# Reshaping an antibody against ribosomal protein eL31

A lone tyrosine sits on a strand of our target, large ribosomal subunit protein eL31, among lysines, glutamates and a few aliphatic side chains. That patch faces the antibody Fv we follow here. Every structure and outcome you will meet is a computer prediction, and none comes from an experiment.

Here is the target: MPENNQKVEPKEEEVKIRELTINIRDKVLKAPLNRRAKKAIKSLRETIERIIKGKKVKISARLNEFVWSRGIKKPPTKISVKIIEKENEAYVDINK

And here is the starting antibody: VH: EVKLEESGGGLVQPGGSMKLSCVASGFSISKRPMNWVRQSPEKGLDWVAEIISRGDIVVTHYAESVKGRFTISRDDSKNSVYLQMNNLRPEDTGIYYCTPLGSGFDYWGQGTLVTVSA VL: DVVMTQTPLSLPVSLGDQASISCRSSQSLLDSNGNNNLHWFLQKPGQSPKLLIYKASNLASGVPERFSGSGSGTDFTLKISRVEAEDLGVYFCSQSLDSSATFGGGTKLEIK

Structure prediction before any mutation:
Amino acid sequence: MPENNQKVEPKEEEVKIRELTINIRDKVLKAPLNRRAKKAIKSLRETIERIIKGKKVKISARLNEFVWSRGIKKPPTKISVKIIEKENEAYVDINK
Amino acid sequence: EVKLEESGGGLVQPGGSMKLSCVASGFSISKRPMNWVRQSPEKGLDWVAEIISRGDIVVTHYAESVKGRFTISRDDSKNSVYLQMNNLRPEDTGIYYCTPLGSGFDYWGQGTLVTVSA
Amino acid sequence: DVVMTQTPLSLPVSLGDQASISCRSSQSLLDSNGNNNLHWFLQKPGQSPKLLIYKASNLASGVPERFSGSGSGTDFTLKISRVEAEDLGVYFCSQSLDSSATFGGGTKLEIK
């Protein structure tokens, strides 16, 4: 029996990157004015979790600060992000 | 062939500083996580730090025991990873390995010994 | 942190024996894709760790078929059907589900 079967090497695991613009306006506007920045972070996380199914999403400190930067009542509702994806986790940062 | 080579270890007094280097060949460290893992008789294998970078995004993670004292960095143009260690303690003594630590991509260097002793 | 507990700490064997090593995690390692993020390494004396089994049951390249891994969730087992001299050393389990990898304390497989 010949021994020229091709060996299957473990696949290289590369970190993937995506750039997205996420609109959370409808979700943010459902919250009272004094909770809108908190709702923005929650909605952003949840939206990204649906897009990149099966991965735990972590928001960077820089992105969190950006969302809170205009005060609690008027957070940004359309946010451009970069997402770095590992097999089971994803890290989200502002795209600027 | 794939090779990882750690260097920069040695003897240092408590409170001292040291910088470890790791040079990879046979594969590119860009686009993948890189880690430092240390090993001692008392603690066994002990993950230290992780760095992930793509484009202008850099994500780092540290074991609680080294947070604030150690800094992981990378230079993709030199295919290298670094670990700056400050305020060293005797419990930091061990063999330090550089590795992607991927589930199917298993390459470890031979390690570099760090001894922190008065 | 996910705590990884290995038993036994030392496993004396005769060559040709079966060997079984247990690893238990403090939380489930099963991900949403159905993979168990549990891996097994062997460290021979004077060497760095080498991957034996990834994702609970997959043999790494070049690992003999006498090694097998099983388990799911929180309880995992590495088995060696017929121990050979080259199998002696310290076995570690590790998890890759968390952002901070954690390792078991090790099981030393040695000649009795």
């Amino acid at each position: 029996m010949p021994e020229n079967n091709q060996k299957v090497e473990p696949k290289e695991e590369e970190v993937k990157i995506r750039e997205l613009t996420i609109n959370i306006r409808d979700k943010v506007l459902k919250a009272p004015l004094n909770r809108r920045a908190k709702k923005a972070i929650k909605s952003l996380r949840e939206t990204i979790e649906r897009i990149i199914k099966g991965k735990k999403v972590k928001i960077s400190a820089r992105l969190n600060e950006f969302v809170w930067s205009r005060g609690i009542k008027k957070p940004p509702t359309k946010i451009s992000v970069k997402i770095i994806e590992k097999e089971n986790e994803a890290y989200v940062d502002i795209n600027k | 062939e794939v090779k990882l080579e750690e260097s920069g270890g040695g003897l240092v007094q408590p409170g001292g500083s040291m910088k470890l280097s790791c040079v990879a060949s046979g594969f590119s460290i860009s686009k993948r996580p890189m880690n430092w893992v240390r090993q001692s008789p008392e603690k066994g294998l002990d993950w230290v730090a992780e760095i992930i970078s793509r484009g202008d995004i850099v994500v780092t993670h540290y074991a609680e025991s080294v947070k604030g004292r150690f800094t992981i960095s990378r230079d993709d143009s030199k295919n290298s990873v670094y670990l700056q260690m400050n305020n060293l303690r005797p419990e930091d003594t061990g063999i330090y390995y550089c590795t992607p630590l991927g589930s199917g991509f298993d390459y470890w260097g031979q390690g570099t010994l760090v001894t922190v002793s008065a | 942190d996910v705590v990884m507990t290995q038993t036994p700490l030392s496993l004396p064997v005769s060559l040709g024996d079966q060997a079984s090593i247990s690893c238990r995690s403090s939380q489930s390692l099963l991900d949403s894709n159905g993979n168990n993020n549990l891996h097994w390494f062997l460290q021979k004396p004077g060497q760095s760790p080498k991957l034996l089994i990834y994702k609970a049951s997959n043999l790494a390249s070049g690992v003999p078929e006498r090694f097998s891994g099983s388990g799911s969730g929180t309880d995992f087992t590495l088995k060696i059907s017929r121990v050979e001299a080259e199998d002696l050393g310290v076995y570690f389990c590790s998890q890759s589900l968390d952002s901070s990898a954690t390792f078991g304390g090790g099981t030393k497989l040695e000649i009795k």

We mark heavy-chain residues H: and light-chain residues L:, and target residues have no prefix. Numbering runs sequentially along each chain, without an antibody numbering scheme.

The tyrosine is Tyr91, and at the start H:Ile52, H:Val59 and H:His61 rest against it. Nearby, antibody carboxylates pair with Lys82 and Lys86, while CDR-H1 follows the stretch from Glu12 to Val15. Each trial modifies the best design so far, which we call the reference, and is compared with it.

## H:Lys31Gly, H:Glu50Thr and L:Asn37Ser

Our first trial scores below the reference. In the starting design, H:Lys31 lies against Glu14 and makes a backbone hydrogen bond with Val15, H:Glu50 forms a salt bridge with Lys86, and L:Asn37 hydrogen-bonds to Asn88. The variant has no reliable placement on the target. All three side chains get shorter and two charges vanish, but we cannot say which change matters.

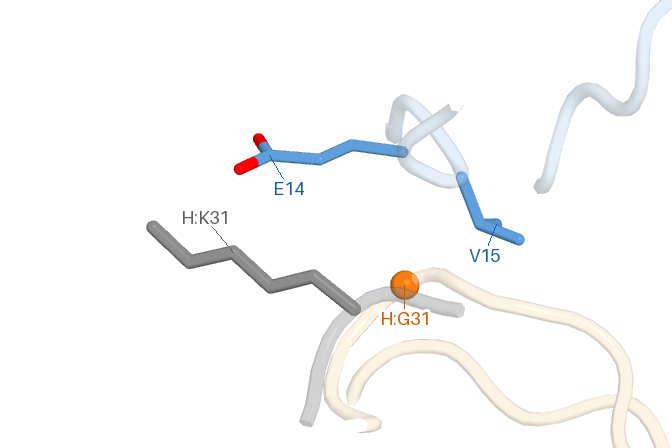
H:Lys31Gly near Glu14 and Val15, overlaid on the reference pose, with the old side chain gray, the new one orange and target residues blue. Here and below, any dashes link polar atoms that lie close in one sampled model; a bond that most other predictions lack is treated as absent in the text.

## H:Arg32Lys and H:Ile52Arg

This pair makes a poorer predicted binder. H:Arg32 originally pairs with Glu12 and hydrogen-bonds to the Glu13 backbone, while H:Ile52 sits against Val15, Lys86 and Tyr91. The new binding geometry is uncertain. Lysine keeps the charge but offers fewer hydrogen-bond donors, and arginine at H:52 would bring positive charge to a largely nonpolar spot beside Lys86. Either could hurt.

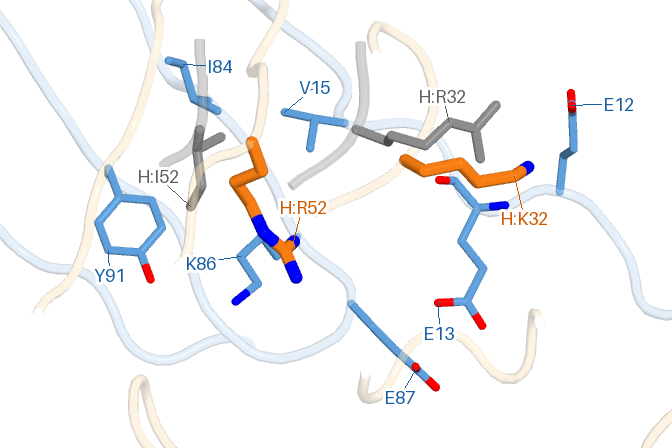
H:Arg32Lys and H:Ile52Arg on the reference pose, with Glu12, Glu13, Val15, Lys86 and Tyr91 among the target residues.

## L:Lys55Thr and L:Ser99Gly

Together, these replacements are predicted to weaken binding. L:Lys55 supplies a salt bridge to Glu87, and L:Ser99 has a backbone hydrogen bond to Glu89. With no trustworthy model of the variant complex, we can only infer: threonine cannot replace the charge, and glycine may loosen CDR-L3.

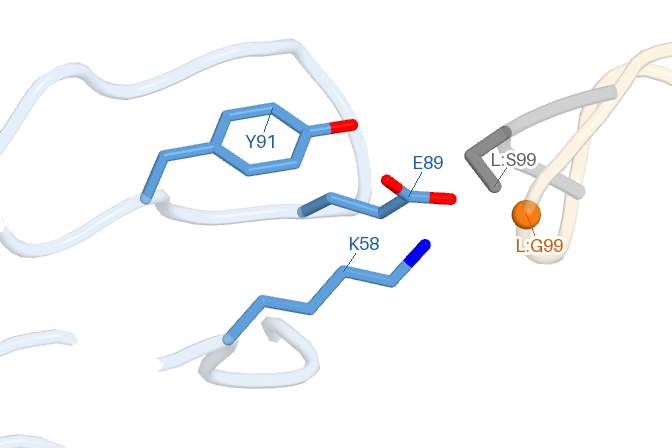
L:Ser99Gly beside Lys58, Glu89 and Tyr91.

## H:Gly104Asp and L:Ser32Gly

The variant scores below the reference. H:Gly104 only grazes Pro10, and L:Ser32 hydrogen-bonds to the backbone of Gly54. After the replacements, no clear binding arrangement emerges. Notice that aspartate would add negative charge near a glutamate-rich stretch, while glycine at L:32 gives up a hydroxyl.

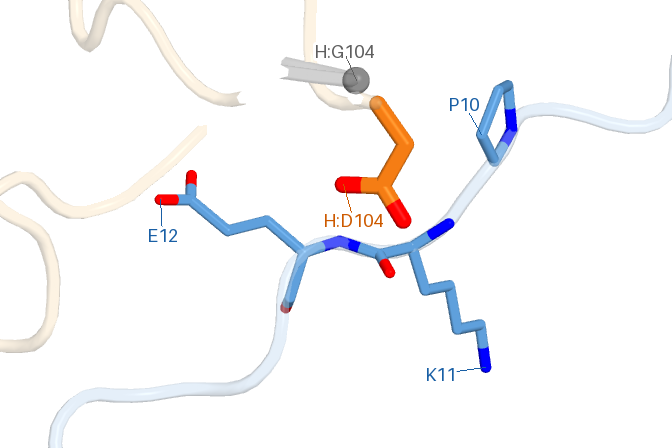
H:Gly104Asp next to Pro10, Lys11 and Glu12.

## H:Glu50Gly, H:Ser103Asn and H:Phe105Met

Predicted binding weakens with these three. H:Ser103 only brushes Glu13 and Glu87 in the reference, and H:Phe105 has no persistent target contact. The variant cannot be placed with confidence. Removing the bridge from H:Glu50 to Lys86 is the obvious suspect, although the other replacements could reshape CDR-H3.

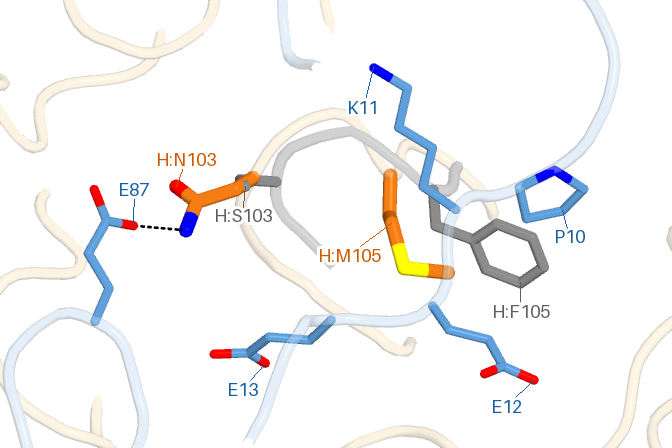
H:Ser103Asn and H:Phe105Met with the Pro10 to Glu13 stretch and Glu87.

## H:Gly102Tyr and L:Leu97His

Here we get a poorer predicted binder. Both original residues make only glancing contact, H:Gly102 with Glu13 and L:Leu97 with Asn88, and the variant's position is unresolved. Those contacts explain little. Perhaps a tyrosine ring lacks room where glycine fits.

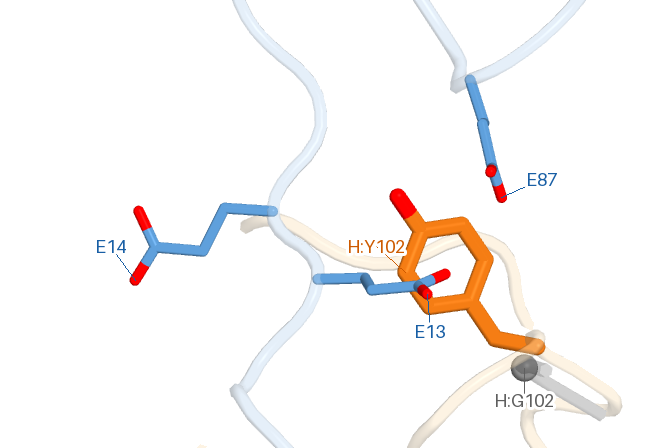
H:Gly102Tyr on the reference pose, near Glu13, Glu14 and Glu87.

## H:Phe27Leu and L:Asp31Glu

This combination scores below the reference. H:Phe27 has no lasting contact with the target, while L:Asp31 rests on Asn88, close to the like-charged Glu87. We have no dependable structure afterward. Glutamate keeps that potential repulsion on a longer side chain, and leucine might support CDR-H1 less well.

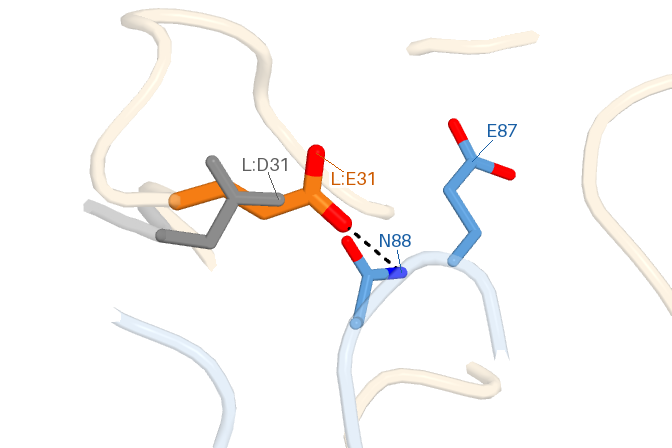
L:Asp31Glu beside Glu87 and Asn88.

## H:Glu50Leu and L:Ser99Leu

The two leucines are predicted to weaken binding. They replace the residues that pair with Lys86 and hydrogen-bond to Glu89, and the model finds no convincing fit. Leucine cannot balance a lysine's charge, so the missing salt bridge is again plausible, though added bulk at L:99 may contribute.

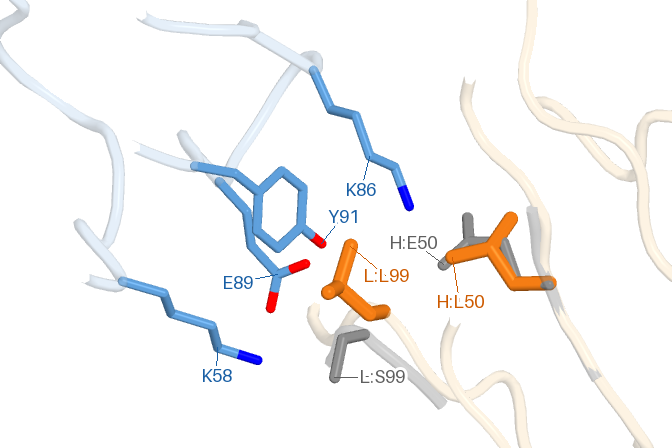
H:Glu50Leu and L:Ser99Leu on the reference pose, near Lys58, Lys86, Glu89 and Tyr91.

## H:Ile57Phe, L:Asn37Leu and L:Ser99His

This trial scores about level with the reference. H:Ile57 touches Lys82 and Ile84, and phenylalanine extends that contact to Ile83, Tyr91, Val92 and Asp93. But L:Leu37 and L:His99 only skim the target, without the earlier hydrogen bonds to Asn88 and Glu89. The antibody also shifts, and H:Arg32 loses its bond to the Glu13 backbone. Wider packing may simply offset the polar losses. The starting design remains our reference.

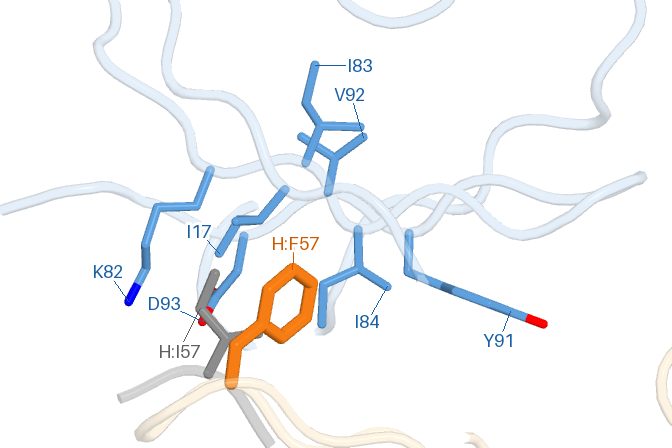
H:Ile57Phe with target residues including Lys82, Ile84, Tyr91 and Asp93.

## H:Gly104Ser and L:Asn37Tyr

The result is a far better predicted binder. Where glycine only grazed Pro10, H:Ser104 hydrogen-bonds to Glu13 through both backbone and side chain. L:Tyr37 trades the hydrogen bond to Asn88 for packing against Glu87 and Asn88.

The antibody settles differently, too. H:Arg32 moves its salt bridge from Glu12 to Glu9 and releases the Glu13 backbone. H:Ile52 exchanges Lys86 for Ile84, and H:Ile57 reaches Ile17.

A small neutral donor plausibly suits this acidic stretch better than the aspartate we saw earlier, and a ring can cover more of the Glu87 loop. We cannot divide the credit, and both replacements enter the new reference.

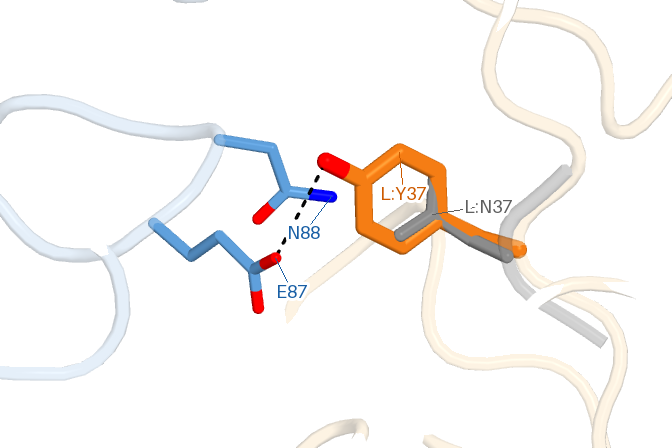
L:Asn37Tyr alongside Glu87 and Asn88.

## H:Glu50Val, H:Phe105Leu and L:Asn33Lys

This variant scores far below the new reference. H:Phe105 now lies against Glu9 and makes a backbone hydrogen bond to Glu13, H:Glu50 still pairs with Lys86, and L:Asn33 lightly touches Gly54. No credible complex emerges after the replacements. Losing both a salt bridge and an aromatic surface could account for the drop, and the added lysine's role is unclear.

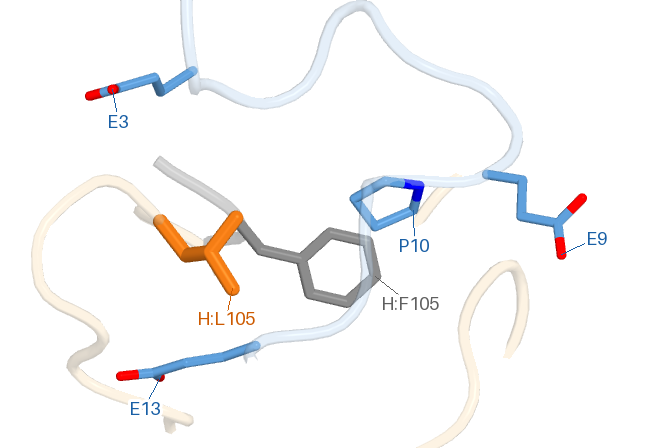
H:Phe105Leu with Glu3, Glu9, Pro10 and Glu13.

## H:Ile52Trp and H:Val59His

These replacements are predicted to strengthen binding. H:Ile52 contacts Val15, Ile84 and Tyr91, and tryptophan keeps them all while spreading over Glu85, Lys86, Glu89 and Ala90. H:His59 rests on Tyr91, as valine did. H:Ile57 leaves Ile17 for Tyr91 and Asp93, and H:His61 comes off Tyr91. L:Asp98 is no longer close to the like-charged Glu89, though H:Glu50 now is.

The broad indole looks well suited to lying across these strands, but histidine may help too. We carry both forward.

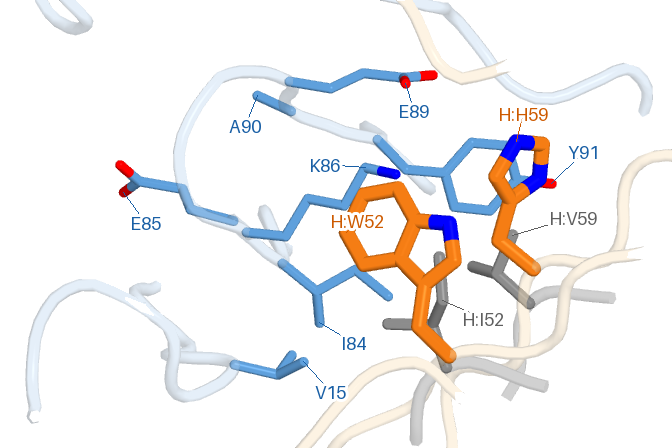
H:Ile52Trp and H:Val59His facing Val15, Ile84, Lys86, Tyr91 and neighboring residues.

## H:Ser53Val and L:Leu97Gly

Predicted binding weakens sharply. H:Ser53 has only faint contact with Val15 and Ile84, while the backbone of L:Leu97 now hydrogen-bonds to Asn88. The variant's placement is unreliable. Glycine could make that backbone too mobile, or a branched valine could disturb the loop beside H:Trp52.

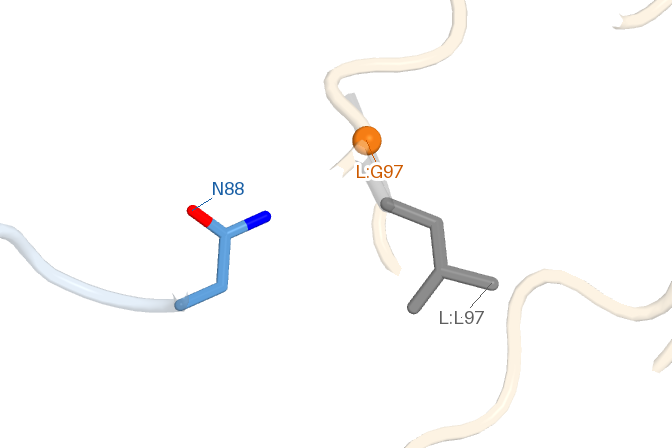
L:Leu97Gly on the reference pose, next to Asn88.

## H:Ser28Thr, H:Ile57Val and L:Ala101Pro

The trio scores above the reference. H:Thr28 grazes Glu9 just as serine did. H:Val57 keeps Lys82, Ile84 and Tyr91 but lets go of Asp93, and neither alanine nor proline at L:101 steadily touches the target. L:Asp98 even loses a salt bridge with Lys56.

So the contacts do not explain the gain. Proline might stiffen CDR-L3, but that is conjecture. All three replacements join the reference.

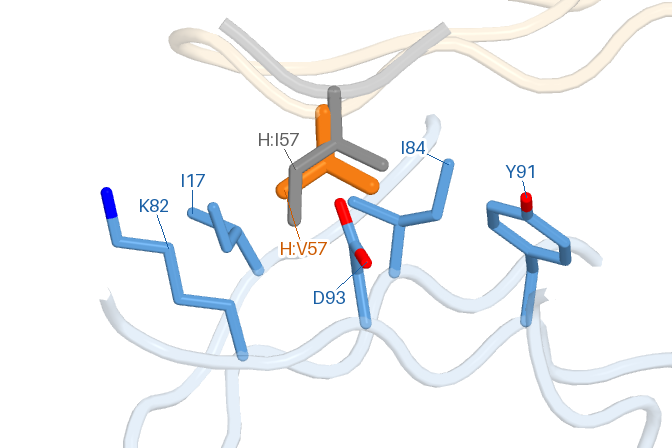
H:Ile57Val with Ile17, Lys82, Ile84, Tyr91 and Asp93.

## H:Pro33Thr and H:Phe105Leu

This pair is a much poorer predicted binder. H:Pro33 nestles against Val15 and Lys86, and H:Phe105 covers Glu9 and Pro10 while its backbone bonds to Glu13. The variant finds no well-defined position. Threonine gives up proline's rigid nonpolar ring, and leucine gives up a flat aromatic face. Both variants containing H:Phe105Leu fall steeply, though neither isolates it.

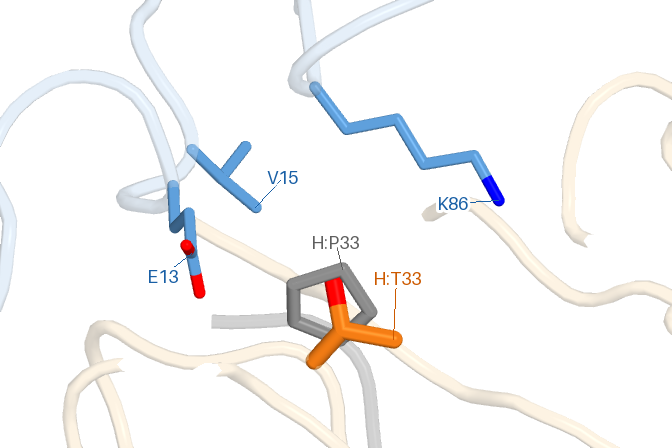
H:Pro33Thr on the reference pose, near Glu13, Val15 and Lys86.

## H:Trp52Tyr and H:Val58Ala

With these replacements, the design scores far below the reference. H:Trp52 spans the surface from Val15 to Tyr91, whereas H:Val58 only brushes Tyr91. We cannot trust the variant's modelled contacts. Tyrosine's smaller ring and polar tip may fit this patch poorly, or alanine may leave CDR-H2 less well supported.

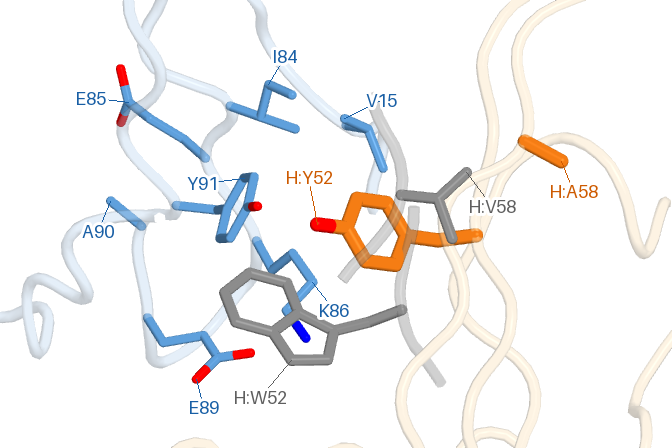
H:Trp52Tyr and H:Val58Ala facing Val15, Ile84, Lys86, Tyr91 and nearby residues.

## The resulting design and the target's preferences

Our best design carries H:Ser28Thr, H:Ile52Trp, H:Ile57Val, H:Val59His, H:Gly104Ser, L:Asn37Tyr and L:Ala101Pro. It is a far better predicted binder than the start, and its modelled interface has moderate confidence.

Its sequence is: VH: EVKLEESGGGLVQPGGSMKLSCVASGFTISKRPMNWVRQSPEKGLDWVAEIWSRGDVVHTHYAESVKGRFTISRDDSKNSVYLQMNNLRPEDTGIYYCTPLGSSFDYWGQGTLVTVSA VL: DVVMTQTPLSLPVSLGDQASISCRSSQSLLDSNGNNYLHWFLQKPGQSPKLLIYKASNLASGVPERFSGSGSGTDFTLKISRVEAEDLGVYFCSQSLDSSPTFGGGTKLEIK

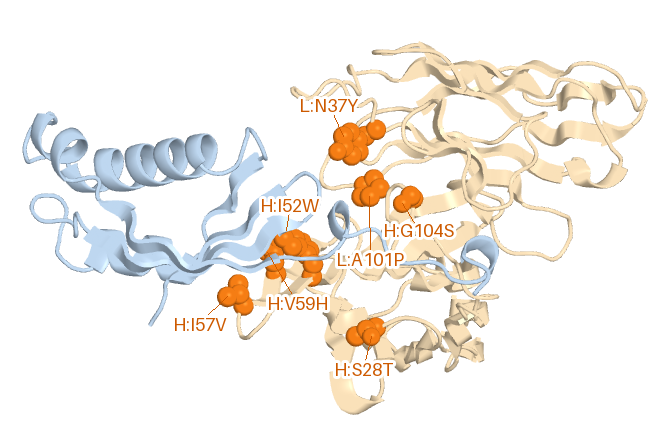
The final complex, with the target pale blue, the antibody pale orange and side chains that differ from the start as orange spheres.

What does this target want? Replacements always came in groups, so our lessons about single positions are inferences.

The predictions favor broad packing over Val15, Ile84, Lys86 and Tyr91, with tryptophan at H:52 flanked by proline at H:33, a compact hydrophobic side chain at H:57 and histidine at H:59. Along Glu9 to Glu13, they favor small hydrogen-bonding serines at H:103 and H:104 and an aromatic ring at H:105. At Glu87 and Asn88, they favor tyrosine at L:37, with backbone hydrogen bonds to Asn88 from L:Ser96 and L:Leu97.

Around this core, the preferred models match charges: H:Glu50 with Lys86, H:Asp56 with Lys82 and Lys96, H:Arg32 with Glu9, and L:Lys55 with Glu87.

The predictions argue against removing the carboxylate at H:50 or the ring at H:105, since every variant doing so scores lower. More tentatively, they discourage arginine or tyrosine at H:52, negative charge at H:104, and new glycines where the backbone hydrogen-bonds to the target.